Student: Which surface of the target, ribosome-binding factor A, does this nanobody cover?

Target sequence: MNNINHLKRETHFLRLISEIFQENFSDKFGVTVSWVKLTNDKSHLYIYLVFDQDEEQNLKYIQNAGKFIRLKLGNIAVGFKVPQLHFEIDPVTKRVESIDQILEKIHHEN

Starting nanobody: DVQLQASGGGSVQAGGSLRLSCVASQNISRFRYMGWYRQVPGSQRERVALIGPFNKKLAGSVEGRFTISRDNAKNSIYLQMNNLKPEDSAVYYCRAAAEGSYWGQGTQVTVSS

The two are predicted to dock like this:
Amino acid sequence: MNNINHLKRETHFLRLISEIFQENFSDKFGVTVSWVKLTNDKSHLYIYLVFDQDEEQNLKYIQNAGKFIRLKLGNIAVGFKVPQLHFEIDPVTKRVESIDQILEKIHHEN
Amino acid sequence: DVQLQASGGGSVQAGGSLRLSCVASQNISRFRYMGWYRQVPGSQRERVALIGPFNKKLAGSVEGRFTISRDNAKNSIYLQMNNLKPEDSAVYYCRAAAEGSYWGQGTQVTVSS
Repeated sequence: MNNINHLKRETHFLRLISEIFQENFSDKFGVTVSWVKLTNDKSHLYIYLVFDQDEEQNLKYIQNAGKFIRLKLGNIAVGFKVPQLHFEIDPVTKRVESIDQILEKIHHEN
Repeated sequence: DVQLQASGGGSVQAGGSLRLSCVASQNISRFRYMGWYRQVPGSQRERVALIGPFNKKLAGSVEGRFTISRDNAKNSIYLQMNNLKPEDSAVYYCRAAAEGSYWGQGTQVTVSS
């Protein structure tokens, strides 16, 4: 298995997805693509998102636009099978915000 | 372990400019994204700007006034803050995200009326 080729395709999809989001969603919904994960069989692309606000509601909007996003990806991902898309909130951002809230509470009480 | 060092804060009059810098102890190409957050006492940290390898995003409240940039050769990101307002006063933190998250020490920005 050539790990470098997998990473290159993953980076390629990150670039294409980021372009689609910048053009269609980022300013209106306060959303930024954080990173992507392509499955080893290349059939599924997990797209992790960072939202400025209302992350659950805005995630649902993005999920409902999934066919539109996949169509856009298909028009620009020449030479590659278009994976099925999955949109999720970036767990790294969520974990850090929870820790930050805990740290703020500790500092306030001390 | 990753160390982030933020600098460039200070006191300015409204309408003024400041440039914040954040230097990482490791090659910043390893991070999924970096960014700037700000915090006033008693509030949660607010995302101000994010920058990744292919994209960047400013919070709506600072769009058109702030610019985020990245210099891989210097392992640094920058926040150029123009037309500063009193509501921009806060402690500004640099963040780098990979599989986990790293925070710099804050740098104080104070904008006088």

Tutor: The site spans strands of a sheet and the neighbouring helices and loops, though the starting design has no reliable placement there. None of these binders has been made or assayed, so structures and outcomes alike are predictions. Each mutant is built on, and compared with, the best design so far, called the template.

Student: What does R32M in the binder's CDR1 do?

Tutor: It is predicted to weaken binding. Neither version docks convincingly, so contacts cannot say why.

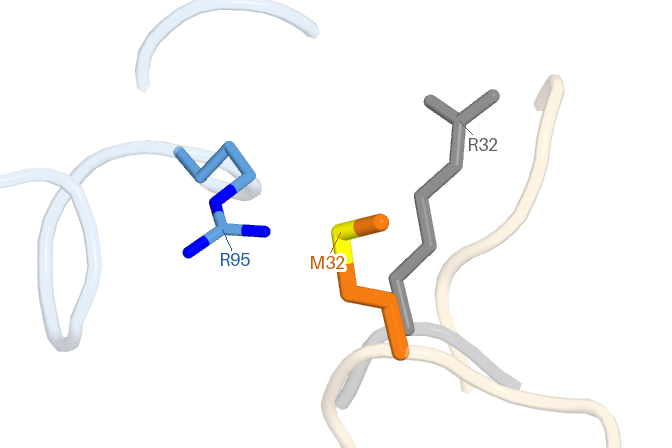
R32M near target R95, with the old binder overlaid on the new pose, the old side chain gray, the new one orange and the target blue. These views use one predicted model apiece and draw its polar contacts as dashes; the text counts only contacts that most of the models share.

Student: And P53I, in CDR2?

Tutor: That mutant is less likely to bind, by the model. Its placement stays uncertain, leaving no contacts to interpret.

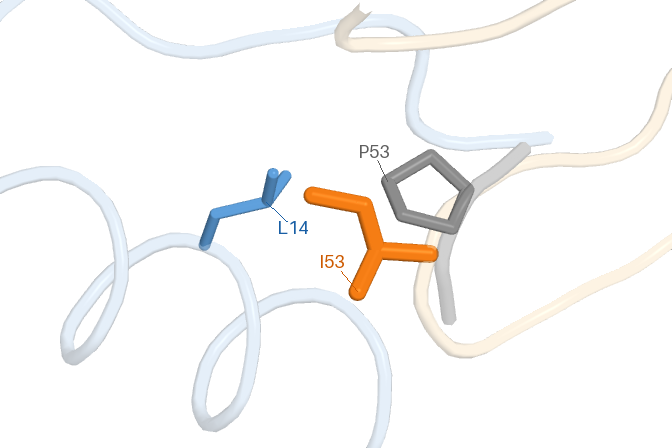
P53I beside target L14.

Student: What about P53R?

Tutor: This change is predicted to strengthen binding, and the mutant becomes the template. The nanobody now has a credible pose, although R53 only grazes target T11, which hardly explains the gain.

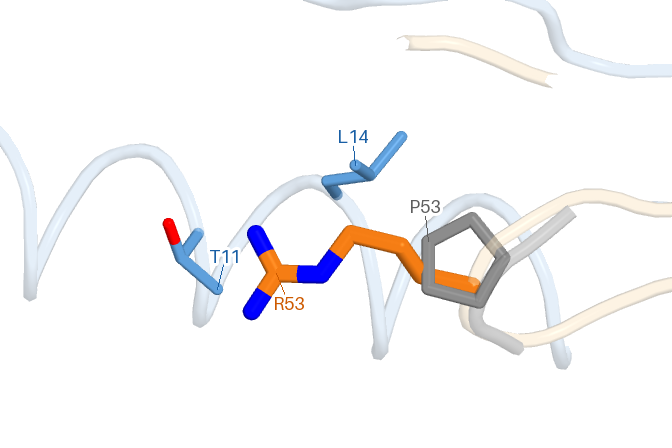
P53R with target T11 and L14.

Student: How does A98V in CDR3 fare?

Tutor: Predicted binding is about the same, so the template keeps A98. Alanine just brushes target V92 and valine makes no lasting contact, suggesting little is at stake.

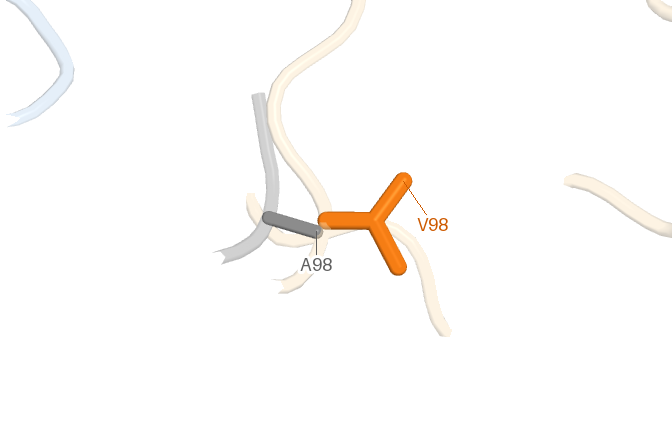
A98V, with no target residue near enough to draw.

Student: What happens with K57E in CDR2?

Tutor: The model makes binding far less likely. K57 forms a salt bridge with target D27, whereas the mutant has no dependable pose. Glutamate probably turns that attraction into repulsion.

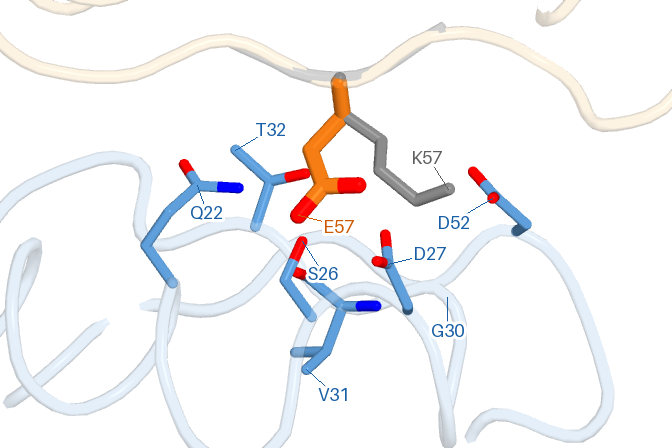
K57E overlaid on the earlier pose, near target S26, D27 and D52.

Student: And K57R?

Tutor: It is predicted to strengthen binding greatly and is carried forward. The pose shifts, and R57 forms salt bridges with both target D27 and D52, hydrogen-bonds to S26, including its backbone, and lies against G30 and D52. Arginine's broad charged tip can plausibly reach more partners than lysine's. Binder Y33 also gains a hydrogen bond to target T93.

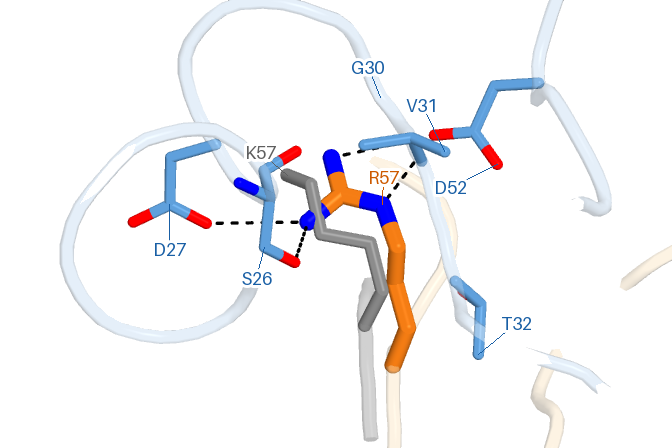
K57R among target S26, D27, G30 and D52.

Student: What does F54L in CDR2 do?

Tutor: Binding is predicted to weaken sharply. F54 rests against target T11, L14 and R15, and with leucine the nanobody cannot be placed reliably. Leucine is hydrophobic too, so the ring's size or flat shape seems to matter.

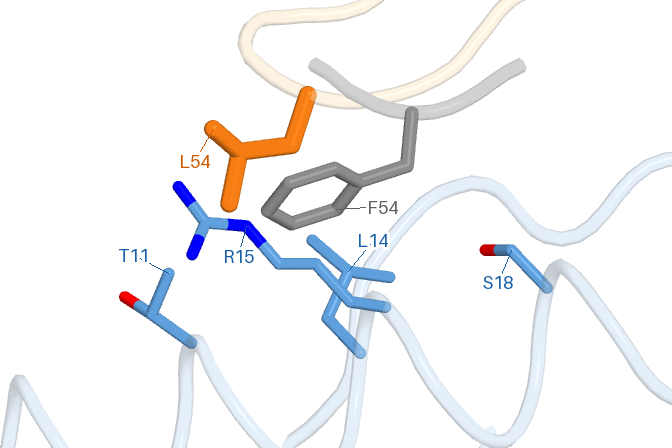
F54L facing target T11, L14 and R15.

Student: How about S29L in CDR1?

Tutor: Binding is about as likely as before, by the model, and the template stands. Neither residue holds a contact with the target. Binder N55 gains a hydrogen bond to target S18, without evident benefit.

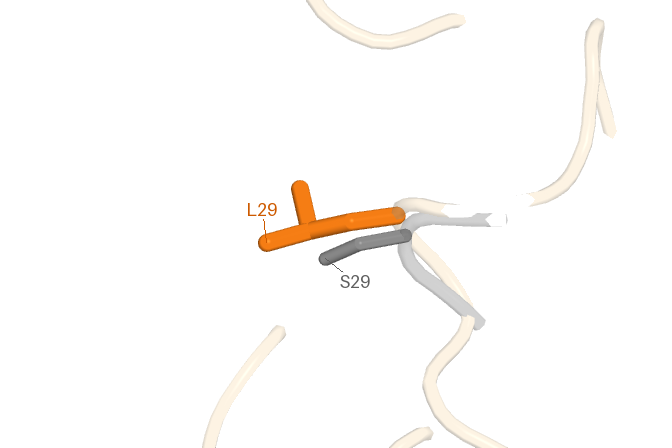
S29L, with no target residue close enough to show.

Student: What comes of Y33H, in the same loop?

Tutor: This mutant is far more likely to bind, by the model, and becomes the template. Tyrosine leans on target S34 and V50 and hydrogen-bonds to T93. Histidine bonds to both S34 and T93, so its smaller ring with two nitrogens may suit these hydroxyls better. The binder's framework may contribute too: Y37 now touches and hydrogen-bonds to target E97, while R47 gains a salt bridge to it.

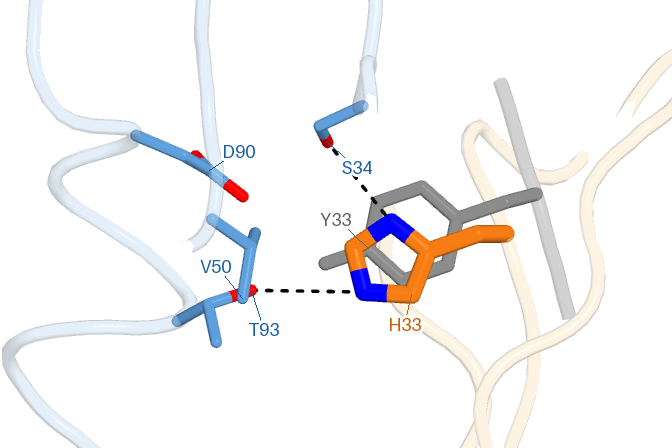
Y33H with target S34, V50, D90 and T93.

Student: What about F54T?

Tutor: It is predicted to weaken binding severely, and the pose becomes uncertain. Threonine is probably too short and polar to replace the ring against target T11, L14 and R15.

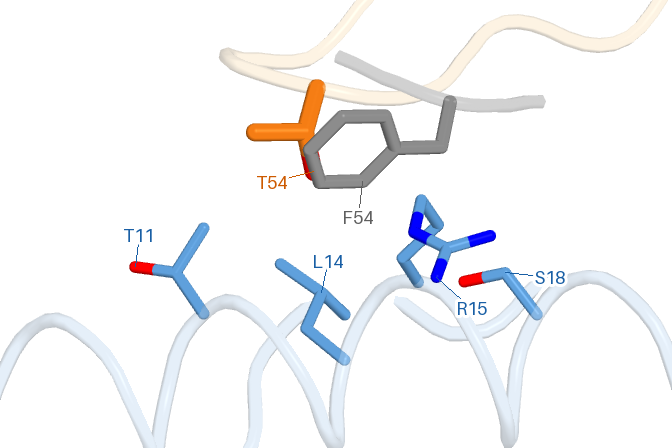
F54T beside target T11, L14 and R15.

Student: And R32I?

Tutor: Binding becomes much less likely in the model. Both side chains lie against target W35, but other contacts change. Binder L50 leaves target T32, and the hydrogen bonds from binder R57 to target S26 and binder R95 to target T93 are lost. New contacts, from binder H33 to target S34 and binder N55 to target S18, apparently do not compensate. R32 may help seat the whole interface.

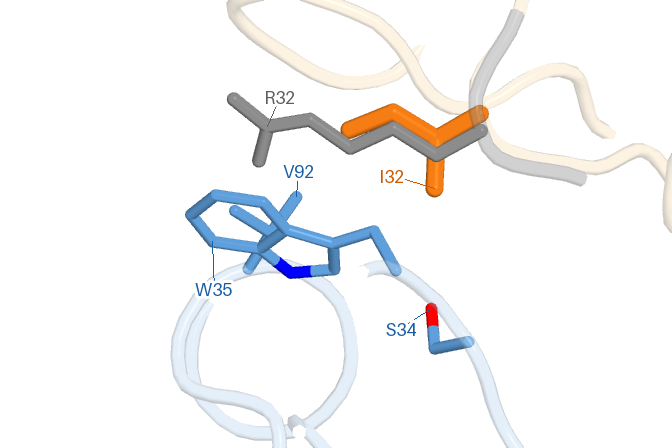
R32I near target S34, W35 and V92.

Student: How does R57N fare?

Tutor: The prediction is weaker binding. Asparagine makes a hydrogen bond to target D52 in place of arginine's network with S26, D27, G30 and D52. Short and neutral, it presumably serves this acidic patch less well.

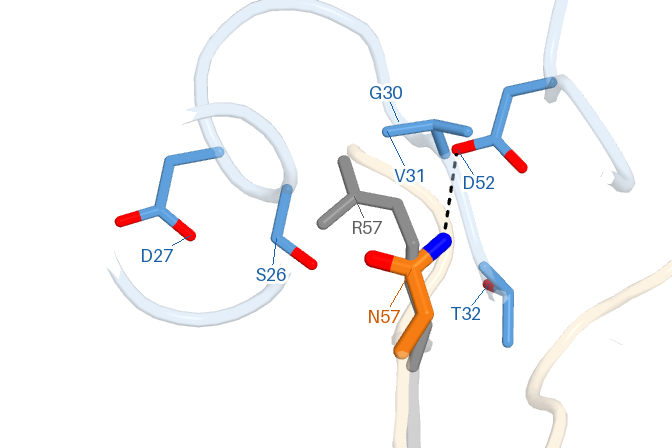
R57N among target S26, D27, G30 and D52.

Student: What does K56S in CDR2 do?

Tutor: It leaves predicted binding essentially unchanged and is not kept. Either residue only skims target Q22. Binder R95 loses its packing against target V96, at no clear cost.

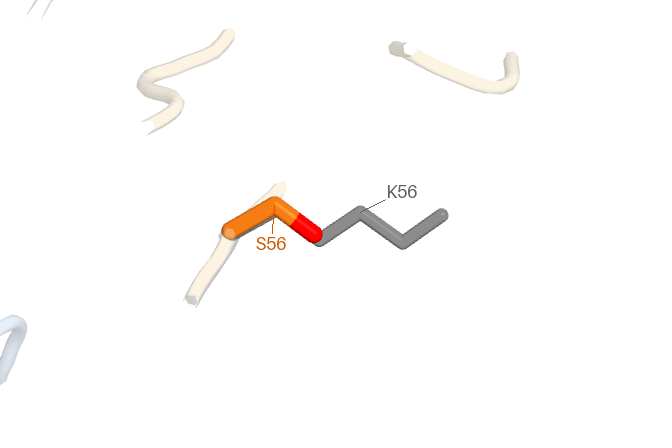
K56S, with no target residue within drawing range.

Student: And G52L, also in CDR2?

Tutor: That change is predicted to weaken binding greatly. Glycine has no stable target contact, while leucine presses against target T32 and S34. However, binder H33 loses its hydrogen bond to target T93, and binder Y37 loses its hold on target E97. The added bulk may wedge the surfaces apart, so a new contact can cost more than it brings.

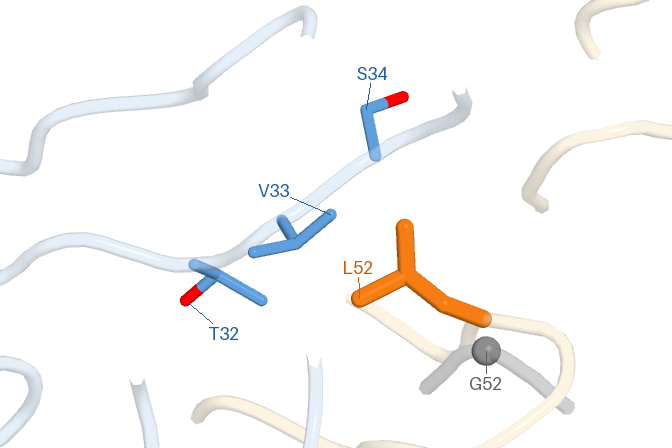
G52L against target T32, V33 and S34.

Student: What happens with F54Q?

Tutor: By the model, this mutant is far less likely to bind, and no trustworthy pose remains. Glutamine is longer than threonine, but its polar amide seems a poor substitute for a ring on target T11, L14 and R15.

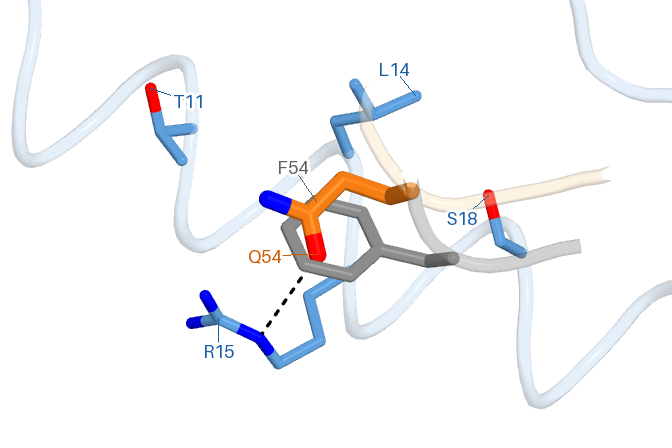
F54Q near target T11, L14 and R15.

Student: How about R57L?

Tutor: It is predicted to weaken binding. Leucine nestles against target G30, V31, T32 and V50 but gives up arginine's salt bridges and hydrogen bonds. Binder R47 also loses its bridge to target D52, and binder L50 its contact with target T32. Binder H33, N55 and G60 gain contacts, yet these and the new packing apparently cannot replace the charged network.

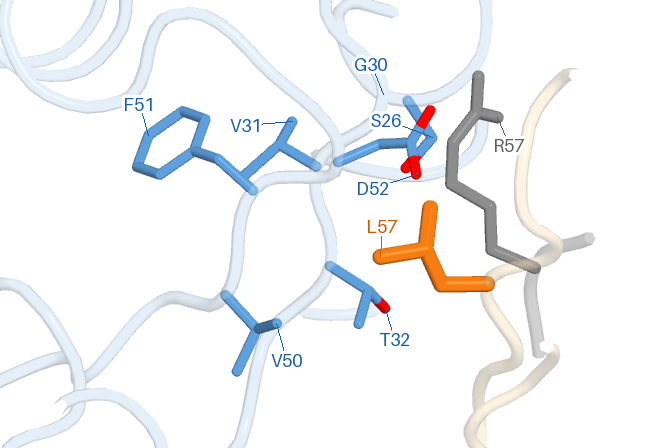
R57L with target G30, V31, T32, V50 and D52.

Student: Which design comes out best overall?

Tutor: The one carrying Y33H+P53R+K57R. It has a confidently modelled interface and is predicted to bind far better than the start.

Its sequence: DVQLQASGGGSVQAGGSLRLSCVASQNISRFRHMGWYRQVPGSQRERVALIGRFNKRLAGSVEGRFTISRDNAKNSIYLQMNNLKPEDSAVYYCRAAAEGSYWGQGTQVTVSS

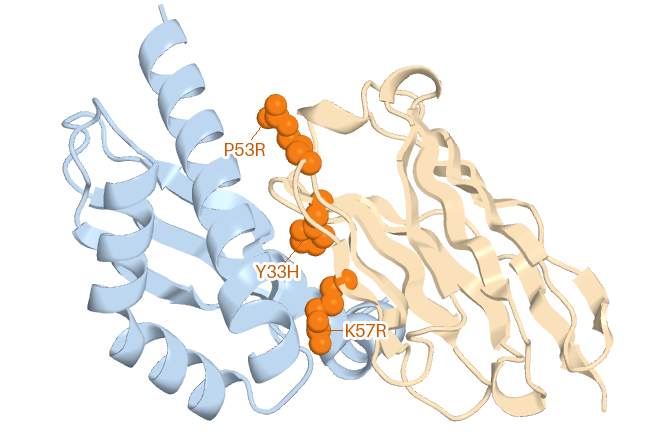
The final complex, with the target pale blue, the binder pale orange and the side chains of Y33H+P53R+K57R as orange spheres.

Student: So what does this target want from a binder?

Tutor: The predictions favor arginine at binder position 57, reaching target S26, D27 and D52, and phenylalanine at 54, against the helix bearing T11, L14 and R15. At 33 they prefer histidine, a compact hydrogen-bonding partner for target S34 and T93. They also favor arginine at 32, beside target W35, and at 53, for reasons the contacts leave unclear.

Around these, binder Y37 and R47 engage target E97, binder L50 covers target T32 and V50, and binder R95 and W103 meet target V96, though no mutant tests those positions. The changes tried at binder 29, 56 and 98 make little predicted difference.

The predictions argue against a neutral or, especially, acidic residue at 57, a smaller or polar replacement for the ring at 54, methionine or isoleucine at 32, and added bulk at binder G52.